Substitutions in a nanobody against a MaoC domain dehydratase

The target, a MaoC domain protein dehydratase from Sulfolobaceae: MEYKVGYKFTTKRRTITDADIILFAGLTGDWHPAHLDDIYAKNSIFGKRVAHGFLTLSILQGLLAQHKIVEDIIALLGINNVKFKSPVFVGDTIWSECEITDSRESKSRPNNFIVTIHCIGKKQDNSDVLEYEVIELMKY

The starting binder, a 116-residue nanobody: QLQLVESGGGLVQAGGSLRLSCTASGSTEVMGWFRQGPGKEREFVAYIVVESGRTYYADSVKGRFTISRDNAKNTLYLQMNSLKSEDTAVYYCAAAAGINDHDPVWGKGTRVTVSS

Numbering is sequential along each chain, without an antibody scheme. The target site includes one loop bearing Ile45 and Phe46, another running from Lys83 to Pro87, and nearby His32, Tyr40 and Asp125. All structures and effects here are computational predictions of the interface, not measurements. Each design is made from and compared with the reference, the best so far, initially the starting binder.

Design 1. Problem: Which direction does binding move with binder Tyr56 to Glu and His102 to Gln? Solution: Predicted binding stays about flat, and the reference stands. Position 56 gives up packing and a hydrogen bond with target Lys48 and puts a negative charge near target Asp125. Gln102 meets target Ala34 instead of His32 and Tyr40. The separate effects are unresolved.

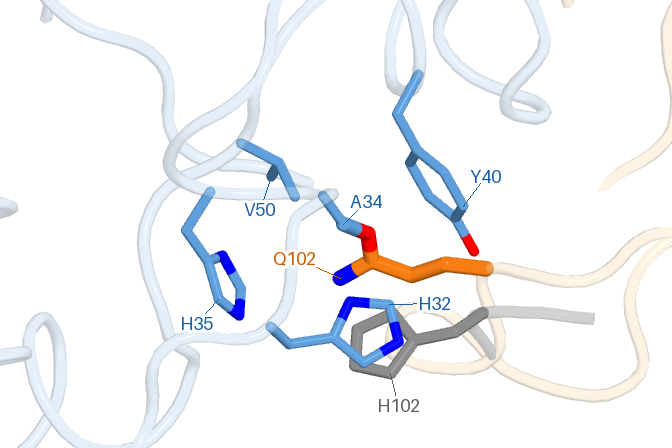
Binder His102 (old side chain gray) to Gln (new side chain orange), with target His32, Ala34 and Tyr40 in blue. In every panel, a dashed line is a polar contact in that particular model; the text goes by what most predictions agree on, which may be fewer bonds.

Design 2. Problem: Do binder Tyr47 to Phe and Ile99 to Leu leave binding unchanged? Solution: No, predicted binding falls sharply. In the reference, both residues rest against target Phe46, and Ile99 also lines target Phe84 through Pro87. The variant cannot be placed reliably, and neither substitution can be blamed alone.

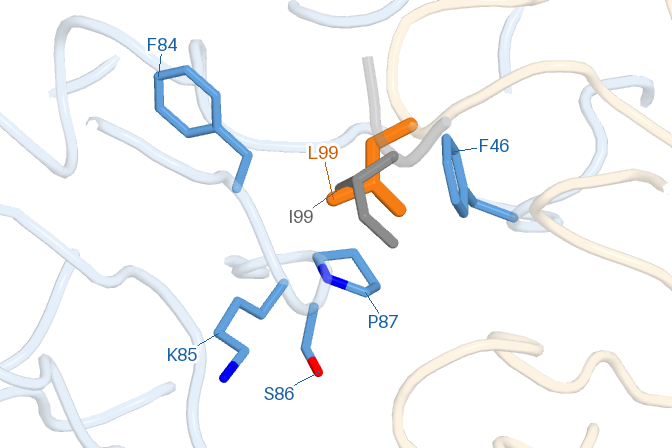
Binder Ile99 to Leu, with target Phe46 and Phe84 through Pro87.

Design 3. Problem: Would binder Gly32 to Leu and Ile99 to Pro be worth keeping? Solution: No, modelled binding declines greatly. Gly32 only grazes target Ile45, whereas Ile99 spans both target loops. Leucine may crowd the interface and proline may distort the backbone, but the new contacts are uncertain.

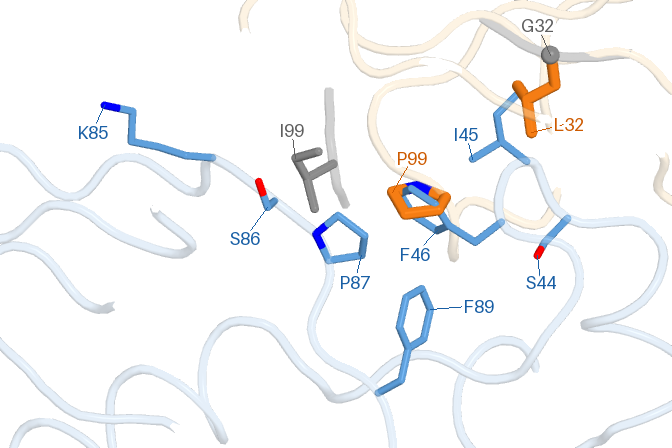
Binder Gly32 to Leu and Ile99 to Pro, overlaid on the reference pose beside target Ile45, Phe46 and Pro87.

Design 4. Problem: Is binder Val30 to Leu deleterious to binding? Solution: Yes, severely so in the prediction. Valine nestles against target Ile45 and Phe46, and with leucine no dependable arrangement emerges. Both are hydrophobic, which suggests that size or branching matters here.

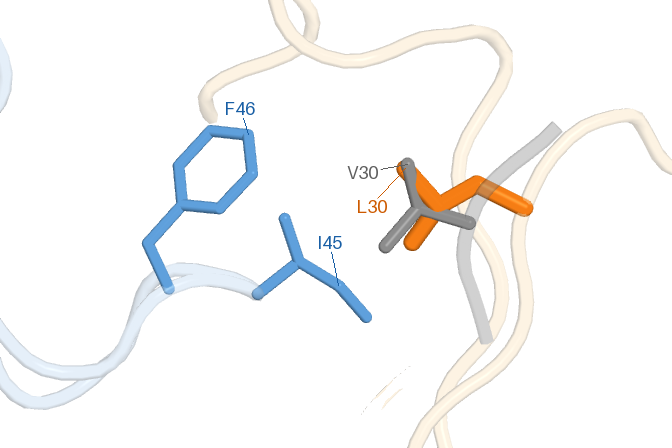
Binder Val30 to Leu, with target Ile45 and Phe46.

Design 5. Problem: Is binding preserved, improved or reduced following binder His102 to Thr? Solution: Predicted binding is greatly reduced. Histidine lies against target His32, and its backbone hydrogen-bonds to target Tyr40. Short, branched threonine may reach this patch poorly, though the variant's placement is unclear.

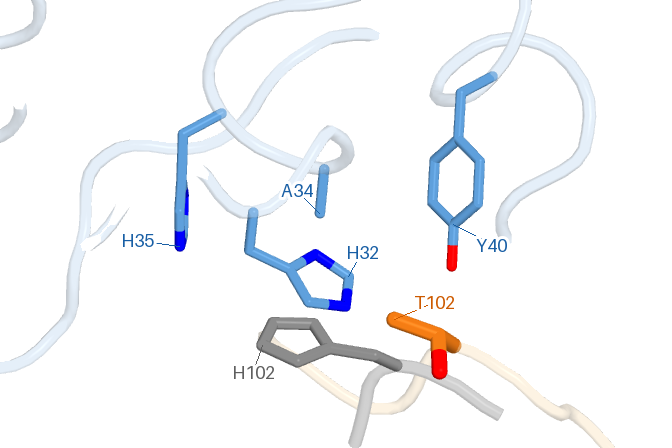
Binder His102 to Thr, with target His32 and Tyr40.

Design 6. Problem: Which direction does binding move with binder Val49 to Ile? Solution: Upward in the prediction, making this the reference. Valine brushes target Lys85 and Pro87, while isoleucine also just reaches target Phe46. Its extra carbon plausibly fills a little space between the loops.

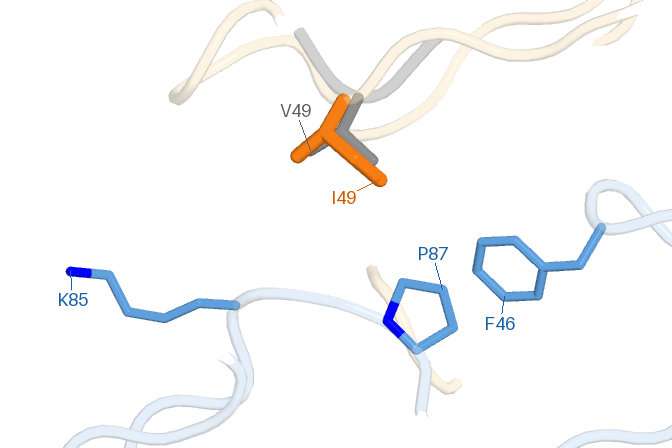
Binder Val49 to Ile, with target Phe46, Lys85 and Pro87.

Design 7. Problem: Do binder Arg54 to Lys and Ile99 to Met leave binding unchanged? Solution: Yes, computed binding is about the same, and neither is kept. Lys54 lacks arginine's hydrogen bond to the target Asp125 backbone. Met99 loses target Pro87 but still touches Phe46 and Phe84 through Ser86, perhaps because its flexible chain adapts.

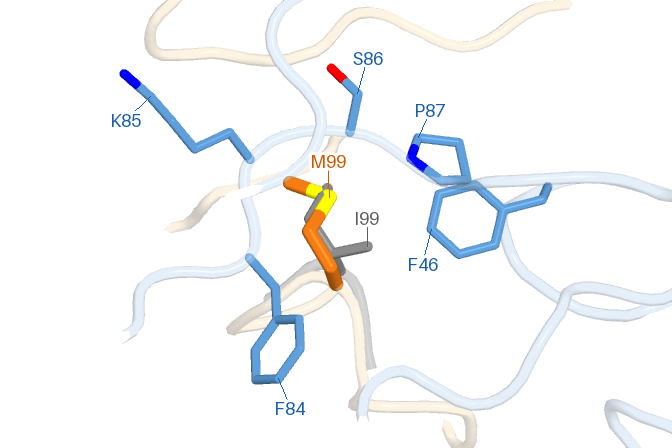
Binder Ile99 to Met, with target Phe46 and Phe84 through Pro87.

Design 8. Problem: Would binder Val30 to Met be worth keeping? Solution: No, predicted binding declines steeply. Methionine still meets target Ile45 and Phe46, but contacts shift elsewhere, with binder Phe34 leaving target Asn43. As with leucine, a longer side chain may disturb how the binder sits.

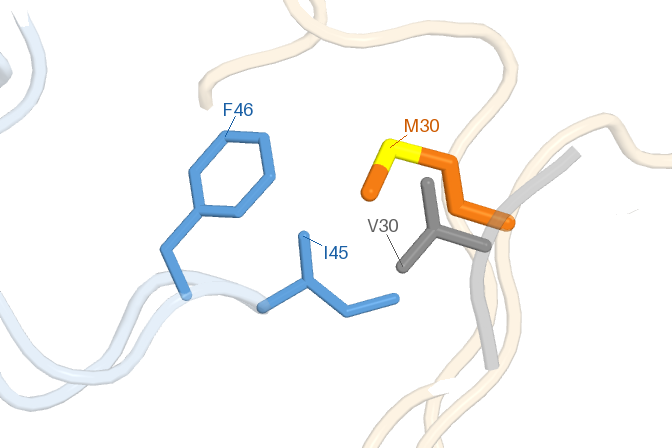
Binder Val30 to Met, with target Ile45 and Phe46.

Design 9. Problem: Are binder Ala96 to Ile and Ile99 to Ser deleterious? Solution: Yes, the predicted loss is large. Ala96 already touches target Ile45, so isoleucine may crowd it, while small, polar serine removes hydrophobic surface facing target Phe46 and Phe84. With no trustworthy pose, either explanation remains possible.

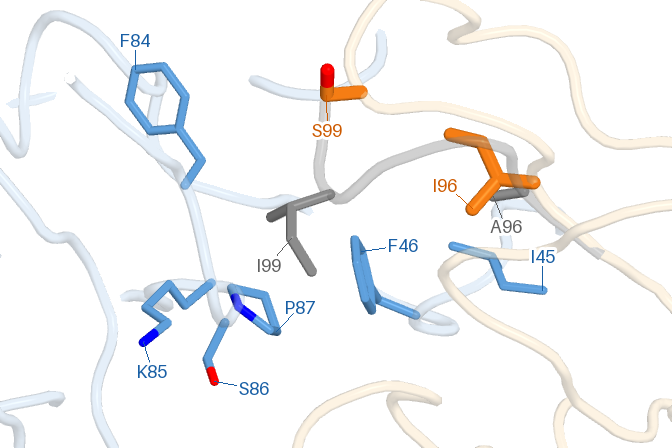
Binder Ala96 to Ile and Ile99 to Ser, overlaid on the reference pose beside target Ile45, Phe46 and Phe84.

Design 10. Problem: Is binding preserved, improved or reduced following binder Ile99 to Leu alone? Solution: Predicted binding is reduced. Leucine loses target Pro87, as methionine does without evident cost. Its different branching may matter more through indirect changes: binder Glu51 loses its salt bridge to target Lys83, and binder Ala96 leaves target Ile45.

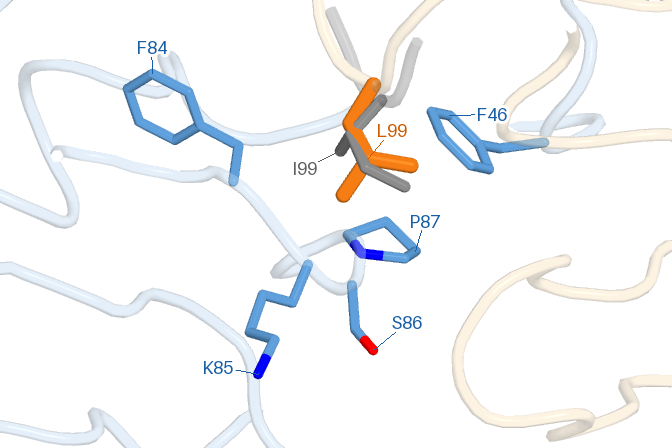
Binder Ile99 to Leu, with target Phe46, Phe84 and Pro87.

Design 11. Problem: Which direction does binding move with binder Val30 to Leu and Pro104 to Met? Solution: Far downward in the model. Val30 normally contacts target Ile45 and Phe46, and Pro104 skims Ile45, but their replacements cannot be located with confidence. Design 4 suggests that Leu30 could suffice for the loss.

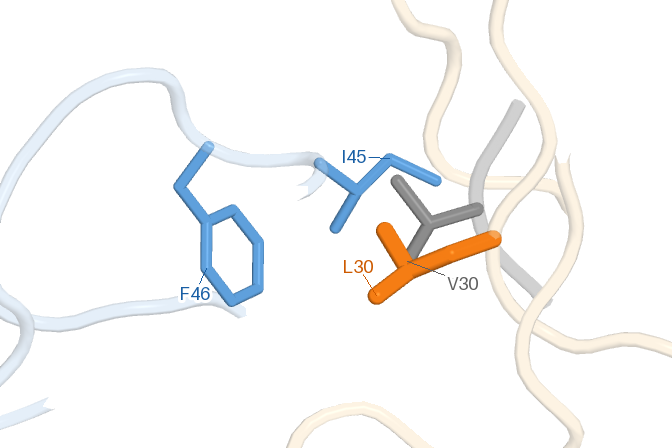
Binder Val30 to Leu, beside target Ile45 and Phe46.

Design 12. Problem: Does binder Tyr47 to Ile leave binding unchanged? Solution: No, computed binding drops heavily. Isoleucine keeps contact with target Phe46 and adds Ile45, but binder Val30 loses its hold on Phe46. Tyrosine's flat ring may support packing that a branched chain cannot.

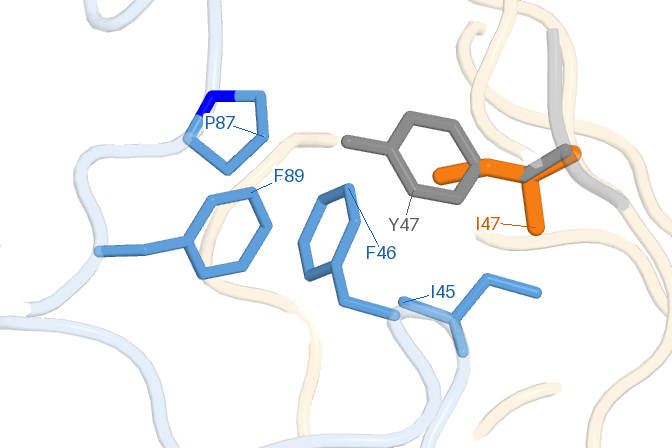
Binder Tyr47 to Ile, with target Ile45 and Phe46.

Design 13. Problem: Would binder Tyr56 to Phe be worth keeping? Solution: Not especially; predicted binding barely changes, and the reference stays. In this reference, tyrosine only brushes target Lys123 and Asp125, and phenylalanine is similarly loose beside target Lys48. The hydroxyl seems to contribute little.

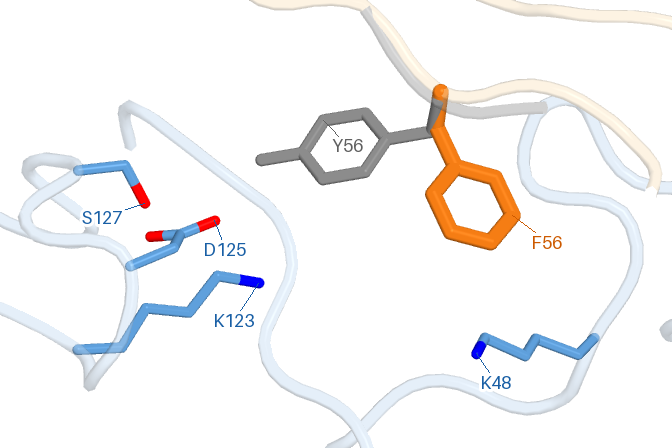
Binder Tyr56 to Phe, with target Lys48, Lys123 and Asp125.

Design 14. Problem: Is binder Ile99 to Tyr deleterious? Solution: Yes, strongly so in the prediction. Tyrosine retains all of isoleucine's partners and adds a hydrogen bond to the target Lys85 backbone. The contacts do not explain the loss, although the bulky ring may fit awkwardly.

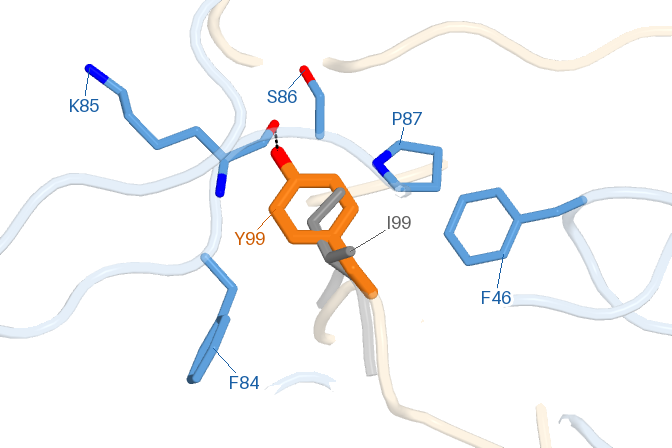
Binder Ile99 to Tyr, with target Phe46, Phe84 and Lys85.

Design 15. Problem: Is binding preserved, improved or reduced following binder Gly32 to Val? Solution: Modelled binding is reduced. Valine presses on target Ile45, which glycine hardly reaches, and binder Pro104 joins it there. Despite the added contact, the space may be too tight for a branched side chain.

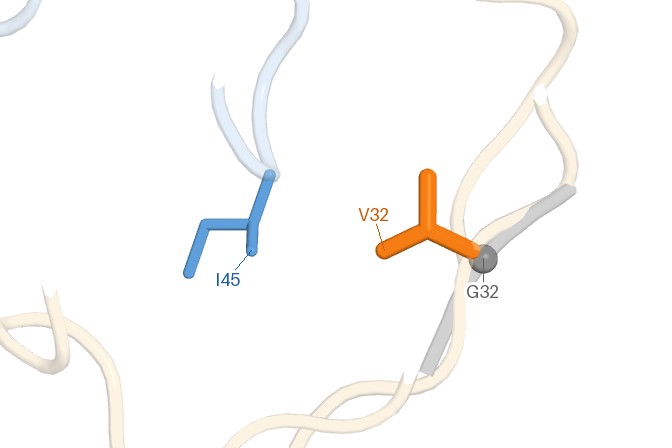
Binder Gly32 to Val, with target Ile45.

Design 16. Problem: Which direction does binding move with binder Tyr56 to Glu alone? Solution: Predicted binding rises, and Glu56 joins Ile49 in the reference. Tyrosine's faint contacts with target Lys123 and Asp125 disappear, and glutamate finds no lasting partner, so direct contacts leave the gain unexplained.

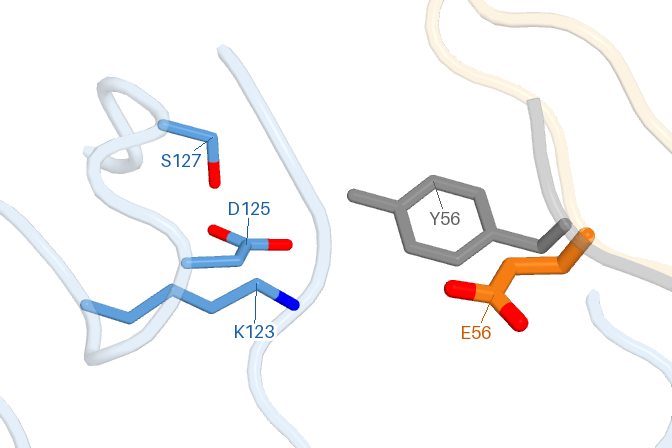
Binder Tyr56 to Glu, with target Lys123, Asp125 and Ser127.

Design 17. Problem: Do binder Gly32 to Ser and His102 to Lys leave binding unchanged? Solution: Yes, essentially, in the prediction, and neither is kept. Serine adds packing and a hydrogen bond to the backbone at target Ile45, while binder Phe34 loses that residue. Lys102 retains target His32 and Tyr40, trading Ala34 for His35. Gains and losses may cancel.

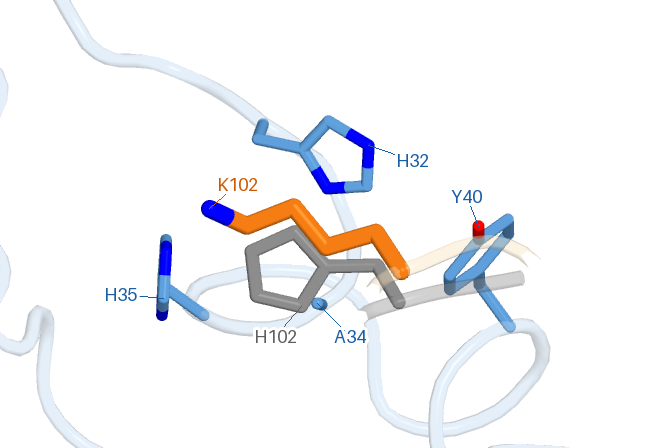
Binder His102 to Lys, with target His32, Ala34, His35 and Tyr40.

Design 18. Problem: Would binder Ala96 to Asn and Asn100 to Leu be worth keeping? Solution: Yes, predicted binding improves, and both are kept. Asn96 stays against target Ile45, while hydrophobic Leu100 settles onto target Phe84, which Asn100 only grazes. Binder Glu29 gains a salt bridge to target Lys83, and binder His102 and Asp103 gain hydrogen bonds to target His32 and Tyr40, respectively. Binder Ile99 releases target Phe46 and Pro87, and His102 loses its backbone bond to Tyr40. Neither substitution can take sole credit.

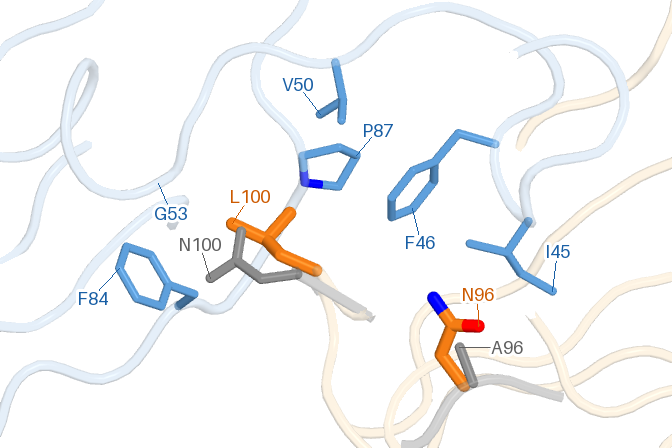
Binder Ala96 to Asn and Asn100 to Leu, with target Ile45 and Phe84.

Design 18 is the best overall, carrying Ile49, Glu56, Asn96 and Leu100, and is predicted to bind far better than the starting binder.

Its sequence: QLQLVESGGGLVQAGGSLRLSCTASGSTEVMGWFRQGPGKEREFVAYIIVESGRTEYADSVKGRFTISRDNAKNTLYLQMNSLKSEDTAVYYCAANAGILDHDPVWGKGTRVTVSS

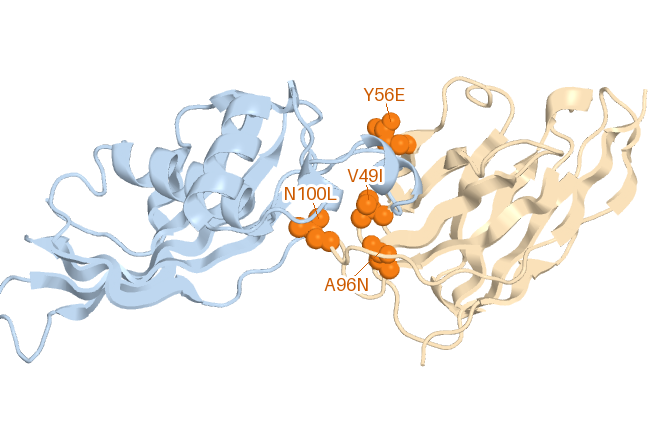
The final complex, with the target pale blue, the binder pale orange and the substituted side chains as orange spheres.

The predictions favor closely fitted hydrophobic packing around target Ile45 and Phe46: compact valine at binder position 30, tyrosine at 47 and isoleucine at 49, alongside binder Phe34 and Phe44. At target Phe84, they favor binder Ile99, with Leu100 introduced together with Asn96. Polar contacts surround this core, including salt bridges from binder Glu29, Glu51 and Arg54 to target Lys83, Lys85 and Asp125. Binder position 56 does best with glutamate, and 102 suits histidine, with glutamine or lysine tolerated in paired substitutions.

The predictions disfavor longer chains at binder position 30, branched bulk at 32, isoleucine at 47, leucine or tyrosine at 99, and threonine at 102. Against this target, a side chain's fit appears to matter more than added contact.